# Nanobody substitutions against an EfeO-type cupredoxin-like protein

A phenylalanine on a loop, with several glutamates nearby, is the most distinctive residue of this site. The target is an EfeO-type cupredoxin-like domain-containing protein from Pseudomonadota, and the binder is a nanobody. All structures and binding effects here come from computation, and none has been measured.

Target sequence: MKRAWLMVLALGLASANVLAEELPVYRLELKDGKLNPARLQVAAGKKFKIELVNSGKTPVEFESTPLRKEKVLGPGADSFVVIQPLSPGEYKFFDEFHMATAQGVIVAK

Starting nanobody: QVQLQESGGGLVQAGGSLRLSCAASGSSARRRAFGWYRQAPGKEREFVAGISSRGRTVYADSVKGRFTISRDNDTVYLQMNSLKPEDTAVYYCAALPQEGQRYGGPENYWGQGTQVTVSS

Modelled complex:
Amino acid sequence: MKRAWLMVLALGLASANVLAEELPVYRLELKDGKLNPARLQVAAGKKFKIELVNSGKTPVEFESTPLRKEKVLGPGADSFVVIQPLSPGEYKFFDEFHMATAQGVIVAK
Amino acid sequence: QVQLQESGGGLVQAGGSLRLSCAASGSSARRRAFGWYRQAPGKEREFVAGISSRGRTVYADSVKGRFTISRDNDTVYLQMNSLKPEDTAVYYCAALPQEGQRYGGPENYWGQGTQVTVSS
């Protein structure tokens, strides 16, 4: 008599769905010298992505000296930057093509 | 303050080339971003090409692949190839505010412009 070993770990298929999304994503709109938002709150201690959108008719830039990042976008373009984990604090950024109005800060908490 | 003088405009046949120059003088000129803008009769001034203080370039879609912005210390250039009649305009050089500029200060310094005319 052969006993069915069909119980061999068929119940062990509680699959852990691996979440593909571990990278926080934030959005920054740059429009002809307007920043939205001008203060961007991010989680400290985690690598993250900022999606950049130029919805205007002029060039824009995300530039941050403390983060060593610079990304230039033509009118109507989209792009992104990936930023290494930050210690809690404030990290200035600016749009060099609209410096008089387009100065902002990333706030890591 | 920054003073800007454009040169190199003129009359050229369609398909031809011109090289515009923008001589920048004044304090901190080399630490600025620069742009070329143009204005055709009856139209708004539009962006053509830009170069950041660190040398990254950006172009309007209408000129990509035909125009090249570059800089050499205090001079900014616009090489214009494969010119079309719709490129006819007054071309302006602009020096943009430098890093550290006070919020709400003057935005741009502008040159007087140079005429580019492209005949068919």

Numbering runs sequentially along each chain and follows no antibody scheme. At the start, the binder's Ala33 and Leu96 lie against target Phe97. Its CDR2 loop meets target Glu63, Glu70 and Glu96, while CDR3 reaches the stretch around target Met99. Every substitution is made in the binder, on the best design so far.

## Valine in place of Gly104

For this variant, predicted affinity holds about steady. Gly104 in CDR3 shares a backbone hydrogen bond with target Ala100, whereas valine finds no lasting contact. The binder's Gln101 and Tyr103 also let go of the target, suggesting that this edge contributes little. Glycine stays.

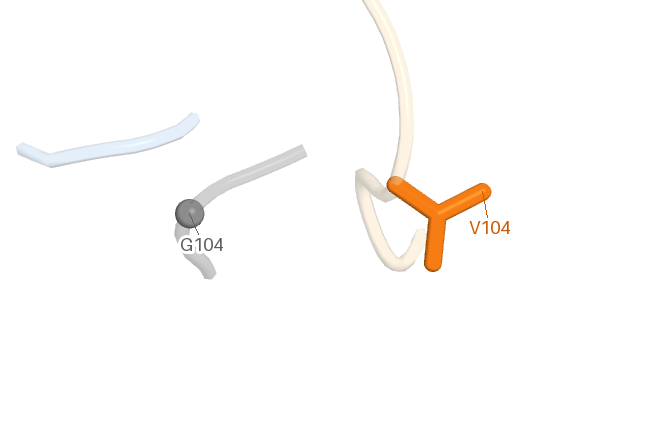
Valine (orange) in place of Gly104 (gray), with the old binder laid onto the new pose and no target residue, blue in other close-ups, near enough to draw. The close-ups each come from a single predicted structure, whose polar contacts are dashed; the description keeps to bonds found in a majority of the models.

## Aspartate in place of Ser52, methionine in place of Val58

These CDR2 substitutions are expected to weaken binding greatly. Ser52 hydrogen-bonds to target Glu70, and Val58 rests on target Pro59 and Val72. The variant has no reliable bound position. Charge repulsion from aspartate or crowding by methionine could be responsible, and neither is kept.

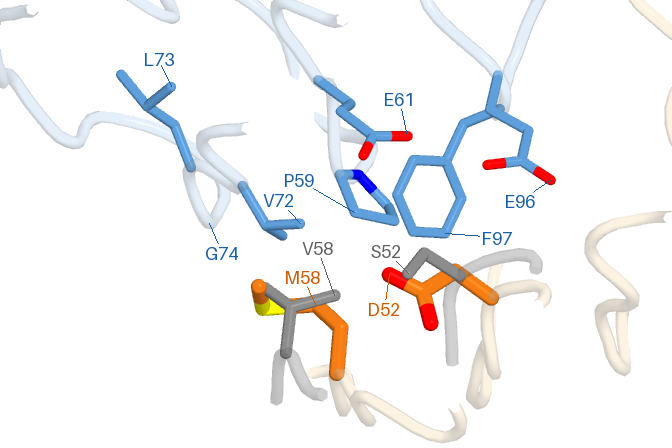
Aspartate in place of Ser52 and methionine in place of Val58, with target Pro59, Val72 and Phe97.

## Asparagine in place of Arg32, serine in place of Arg56

With this pair, modelled binding improves, and both carry forward. Arg32 in CDR1 only grazes target Glu96, and asparagine makes no steady contact. In CDR2, serine trades arginine's salt bridge and packing with target Glu70 for a hydrogen bond, while still touching target Val72. Some CDR3 contacts disappear. The contacts do not explain the gain, and neither substitution can be credited alone.

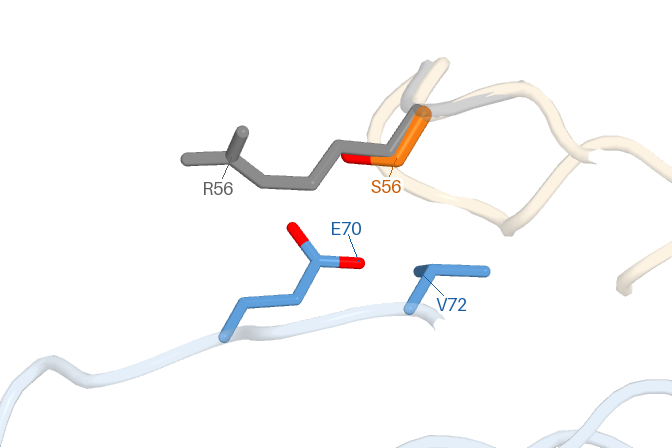
Serine in place of Arg56, with target Glu70 and Val72.

## Alanine in place of Arg54

Against this target, alanine here is predicted to be unfavorable. Arg54 in CDR2 forms a salt bridge with target Glu63 and lies along target Glu70. Alanine loses the bridge and scarcely reaches Glu70. A long, positive side chain seems to suit this acidic patch, and arginine stays.

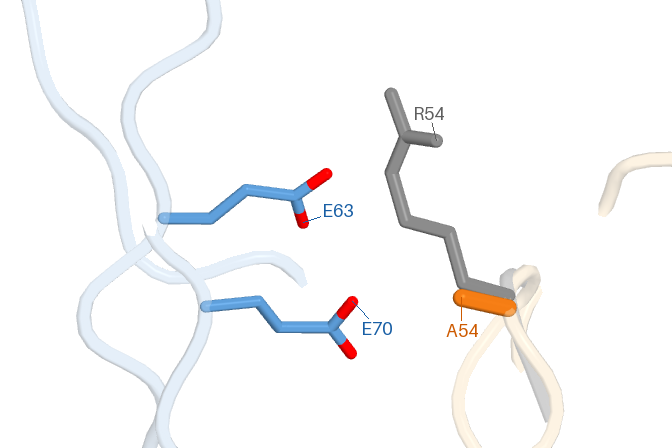
Alanine in place of Arg54, with target Glu63 and Glu70.

## Lysine in place of Ser53, asparagine in place of Gln98

In prediction, this variant looks like a far worse binder than the best design so far. Ser53 hydrogen-bonds to target Glu96 through both backbone and side chain, while Gln98 in CDR3 brushes target Met99. The variant cannot be placed confidently and is dropped. Lysine may be too long for serine's close bond despite its complementary charge, though the pair leaves the cause open.

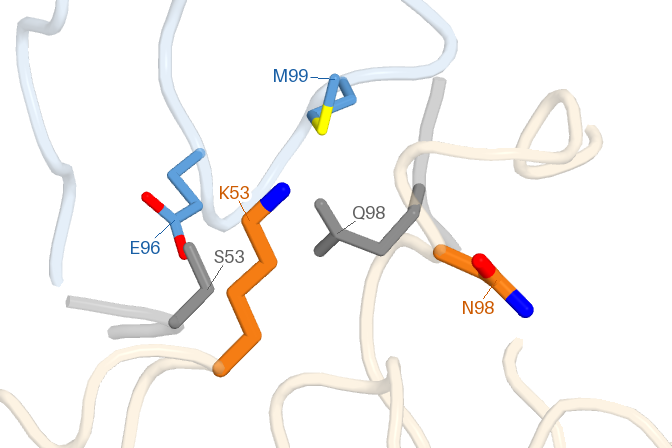
Lysine in place of Ser53 and asparagine in place of Gln98, with target Glu96 and Met99.

## Methionine in place of Phe34

For the methionine variant, computed affinity is about unchanged. Either residue at this CDR1 position has only marginal contact with target Phe97, so the interface probably gains little from the ring. Phe34 remains.

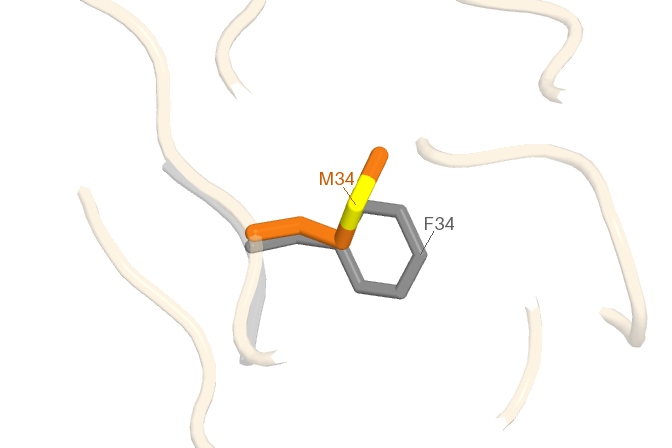
Methionine in place of Phe34, with no target residue close enough to draw.

## Threonine in place of Ile51, arginine in place of Ser56

This pair is expected to leave binding much as it is. Position 51 stays at the fringe of target Phe97. The restored arginine forms salt bridges with target Glu61, Glu63 and Glu70 and leans on Val72 and Phe97, while binder Arg54 loses its packing against Glu70. The cost of ordering and desolvating arginine may offset its added contacts, or threonine may mask a gain. Neither is adopted.

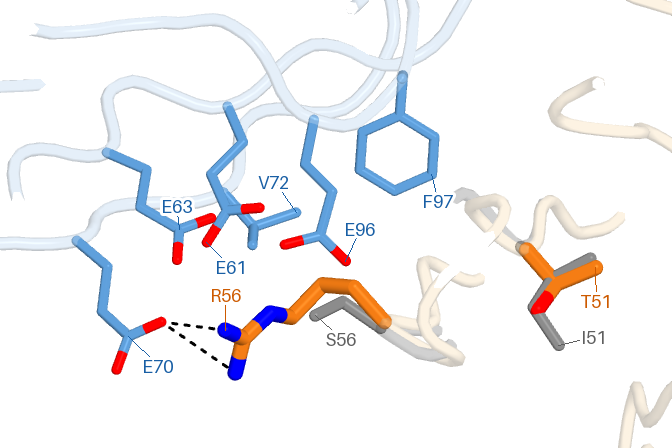
Threonine in place of Ile51 and arginine in place of Ser56, with the old binder laid onto the new pose beside target Glu61, Glu63 and Glu70.

## Serine in place of Gly50, asparagine in place of Tyr59

With these CDR2 substitutions, modelled binding worsens sharply. Gly50 just reaches target Phe97, and Tyr59 skims target Pro75. No trustworthy complex emerges for the variant, which is set aside. There may be no room for a side chain at position 50, but the two effects cannot be separated.

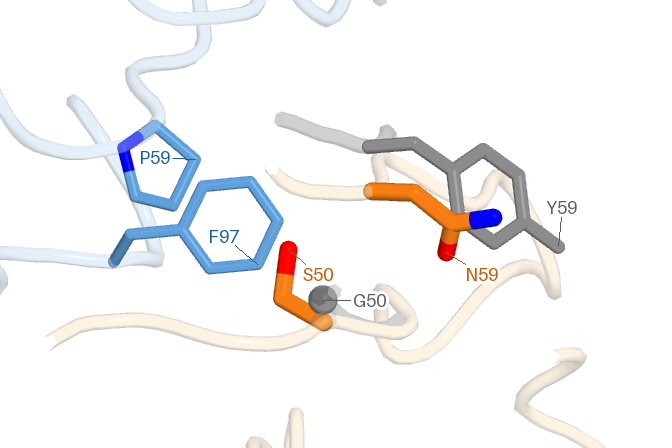
Serine in place of Gly50 and asparagine in place of Tyr59, with target Pro59 and Phe97.

## Tyrosine in place of Ser52, arginine in place of Ser53

The prediction for this pair is strongly unfavorable. The serines hydrogen-bond to target Glu70 and Glu96, respectively, and their replacements leave the binding mode uncertain. Large side chains probably fit poorly where CDR2 approaches the target so closely. Neither is retained.

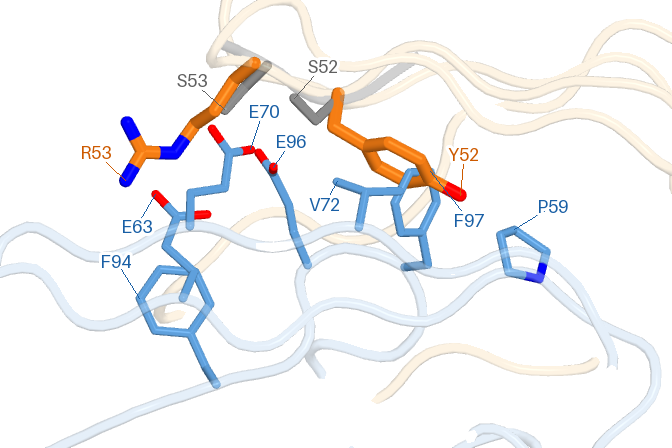
Tyrosine in place of Ser52 and arginine in place of Ser53, laid onto the earlier pose with target Glu70, Glu96 and Phe97.

## Phenylalanine in place of Leu96

As modelled, this variant looks like a much weaker binder than the best design so far. Leu96 in CDR3 sits against target Phe97, and with phenylalanine no convincing arrangement is found. Aromatic rings can pair well, but this space may be too tight for another. The substitution is dropped.

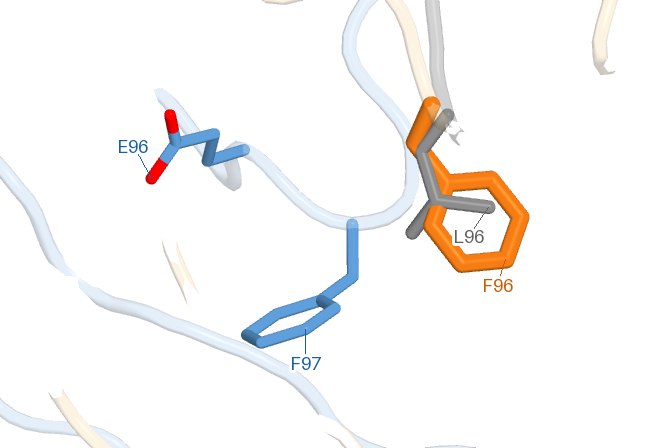
Phenylalanine in place of Leu96, laid onto the earlier pose with target Glu96 and Phe97.

## Asparagine in place of Gln98

For this substitution alone, predicted affinity declines. Both amides only brush target Met99, and binder Arg54 even gains a salt bridge to target Glu70, so the contacts do not account for the loss. It is milder than when lysine also replaces Ser53, suggesting that lysine adds harm of its own. Gln98 stays.

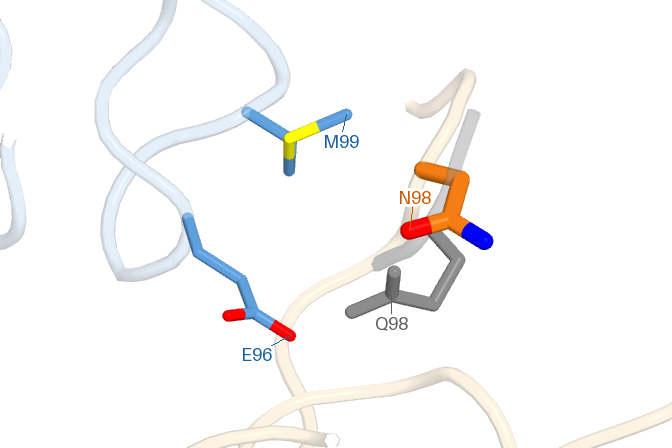
Asparagine in place of Gln98, with target Glu96 and Met99.

## Glutamine in place of Ile51, isoleucine in place of Arg54

These substitutions are expected to weaken binding. Position 51 still hardly meets target Phe97, but binder Ala33 loses its packing there. Isoleucine at 54 touches target Glu70 and cannot form the salt bridge to Glu63. That loss echoes the alanine variant, though glutamine may contribute. Neither is kept.

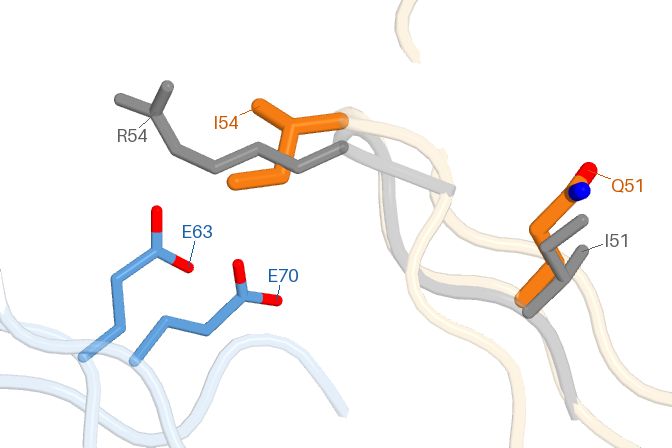
Glutamine in place of Ile51 and isoleucine in place of Arg54, with target Glu63 and Glu70.

## Phenylalanine in place of Tyr59

With phenylalanine here, modelled binding holds about level. Tyrosine skims target Pro75, and phenylalanine lightly touches target Gly74 and Pro75. The hydroxyl appears dispensable, but Tyr59 remains.

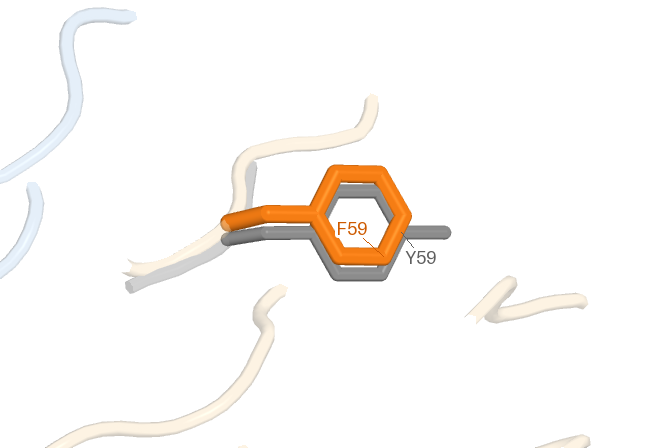
Phenylalanine in place of Tyr59, with no target residue close enough to draw.

## Methionine in place of Ala33

Methionine here is computed to be highly unfavorable. Ala33 in CDR1 fits against target Glu96 and Phe97, and the variant has no dependable placement. A methyl group seems to fill the available room, so a longer chain would push the partners apart. Alanine stays.

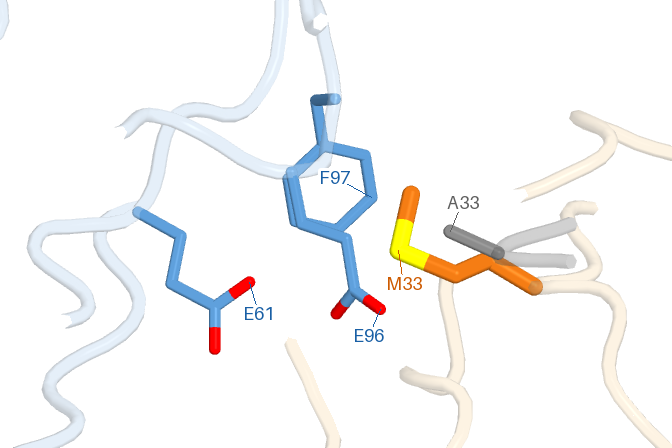
Methionine in place of Ala33, with target Glu61, Glu96 and Phe97.

## Serine in place of Val58

The serine variant looks, in prediction, like a far poorer binder than the best design so far. Val58 covers target Pro59 and Val72, and with serine the complex becomes uncertain. A small polar group probably cannot replace that nonpolar packing. Valine stays.

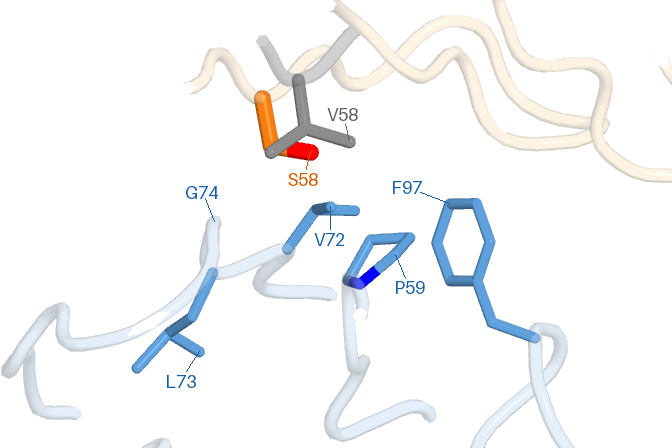
Serine in place of Val58, with target Pro59, Val72, Leu73 and Phe97.

## Methionine in place of Ile51

For this variant, predicted affinity hardly moves. Methionine, like isoleucine, only grazes target Phe97, consistent with a minor role at the interface. Ile51 is retained.

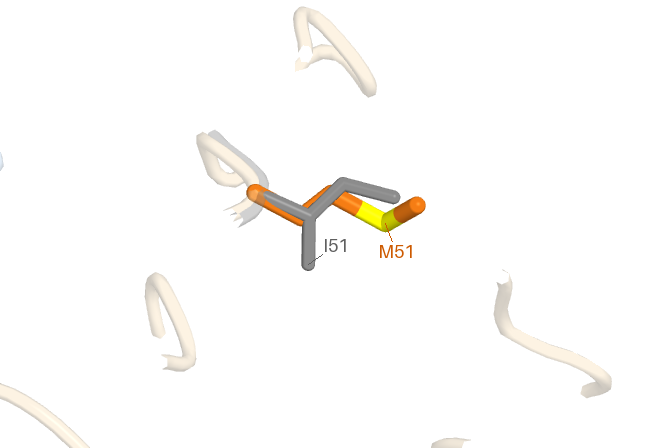
Methionine in place of Ile51, with no target residue close enough to draw.

## Threonine in place of Ser52

Threonine here is expected to improve binding, and it carries forward. It preserves the hydrogen bond to target Glu70 and adds packing against target Phe97. Binder Val58 now reaches Phe97 too, and binder Arg54 gains a salt bridge to Glu70. The extra methyl plausibly fills a small gap while the hydroxyl keeps its partner.

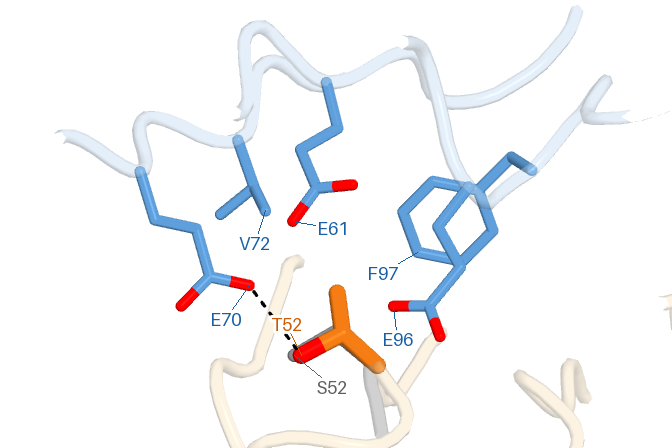
Threonine in place of Ser52, with target Glu70, Val72 and Phe97.

## Tyrosine in place of Ser53

With tyrosine at this position, modelled binding worsens. The backbone hydrogen bond to target Glu96 survives, but the side-chain bond is lost, and binder Arg54 disengages from target Glu70. Tyrosine's hydroxyl probably sits too far out to do the same job. Ser53 stays.

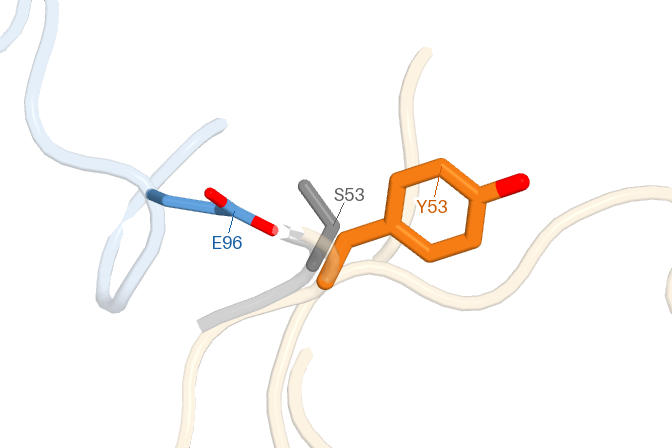
Tyrosine in place of Ser53, with target Glu96.

## Valine in place of Leu96

The prediction for valine here is strongly favorable, and it is kept. Both leucine and valine rest against target Phe97, so the contacts alone do not explain the large gain. Given the result with phenylalanine, a compact hydrophobic side chain may let the target's ring settle more comfortably.

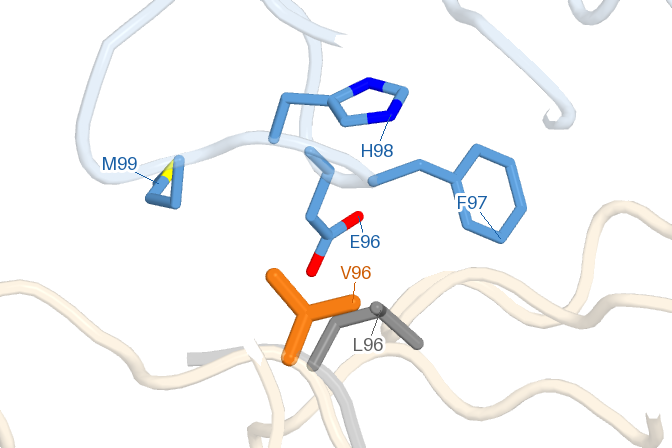
Valine in place of Leu96, with target Glu96, Phe97, His98 and Met99.

## The resulting design

The best design overall has asparagine in place of Arg32, threonine in place of Ser52, serine in place of Arg56 and valine in place of Leu96. It is predicted to bind far better than the start, with a confidently modelled interface.

Final nanobody: QVQLQESGGGLVQAGGSLRLSCAASGSSARRNAFGWYRQAPGKEREFVAGITSRGSTVYADSVKGRFTISRDNDTVYLQMNSLKPEDTAVYYCAAVPQEGQRYGGPENYWGQGTQVTVSS

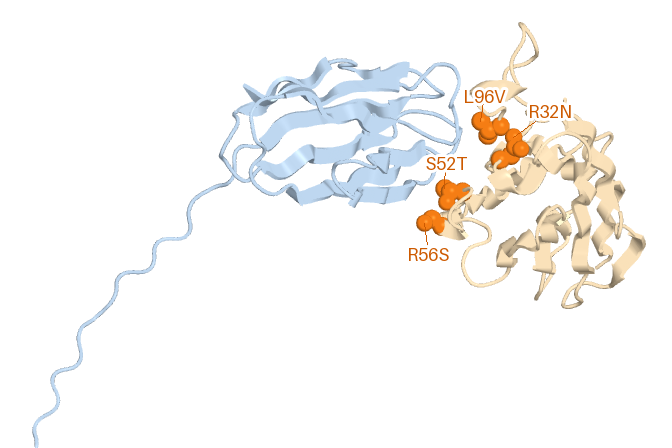
The whole final complex, with the target pale blue, the binder pale orange and side chains that differ from the start as orange spheres.

## What this target wants from a binder

The predictions favor compact side chains around target Phe97, supplied by the binder's Ala33, Thr52, Val58 and Val96. Val58 also covers target Val72 and Leu73. Further out, binder Phe47 meets target Pro59 and Pro75, binder Glu44 pairs with target Lys57, and binder Arg102 touches target Ala100, although no variant tests these positions.

For the target's glutamates, the predictions favor short hydroxyl side chains and a well-placed positive charge. Binder Thr52 and Ser56 bond to target Glu70, Ser53 bonds to target Glu96, and Arg54 bridges target Glu63 and Glu70. Extra salt bridges from position 56 bring no evident benefit.

The predictions disfavor bulk at binder positions 33, 53 and 96, a small polar residue at 58, removal of Arg54 and shortening of Gln98. Positions 34, 51, 59 and 104 tolerate the single substitutions tried. Near target Phe97, a difference of one carbon can matter, and close fit appears to count for more than size.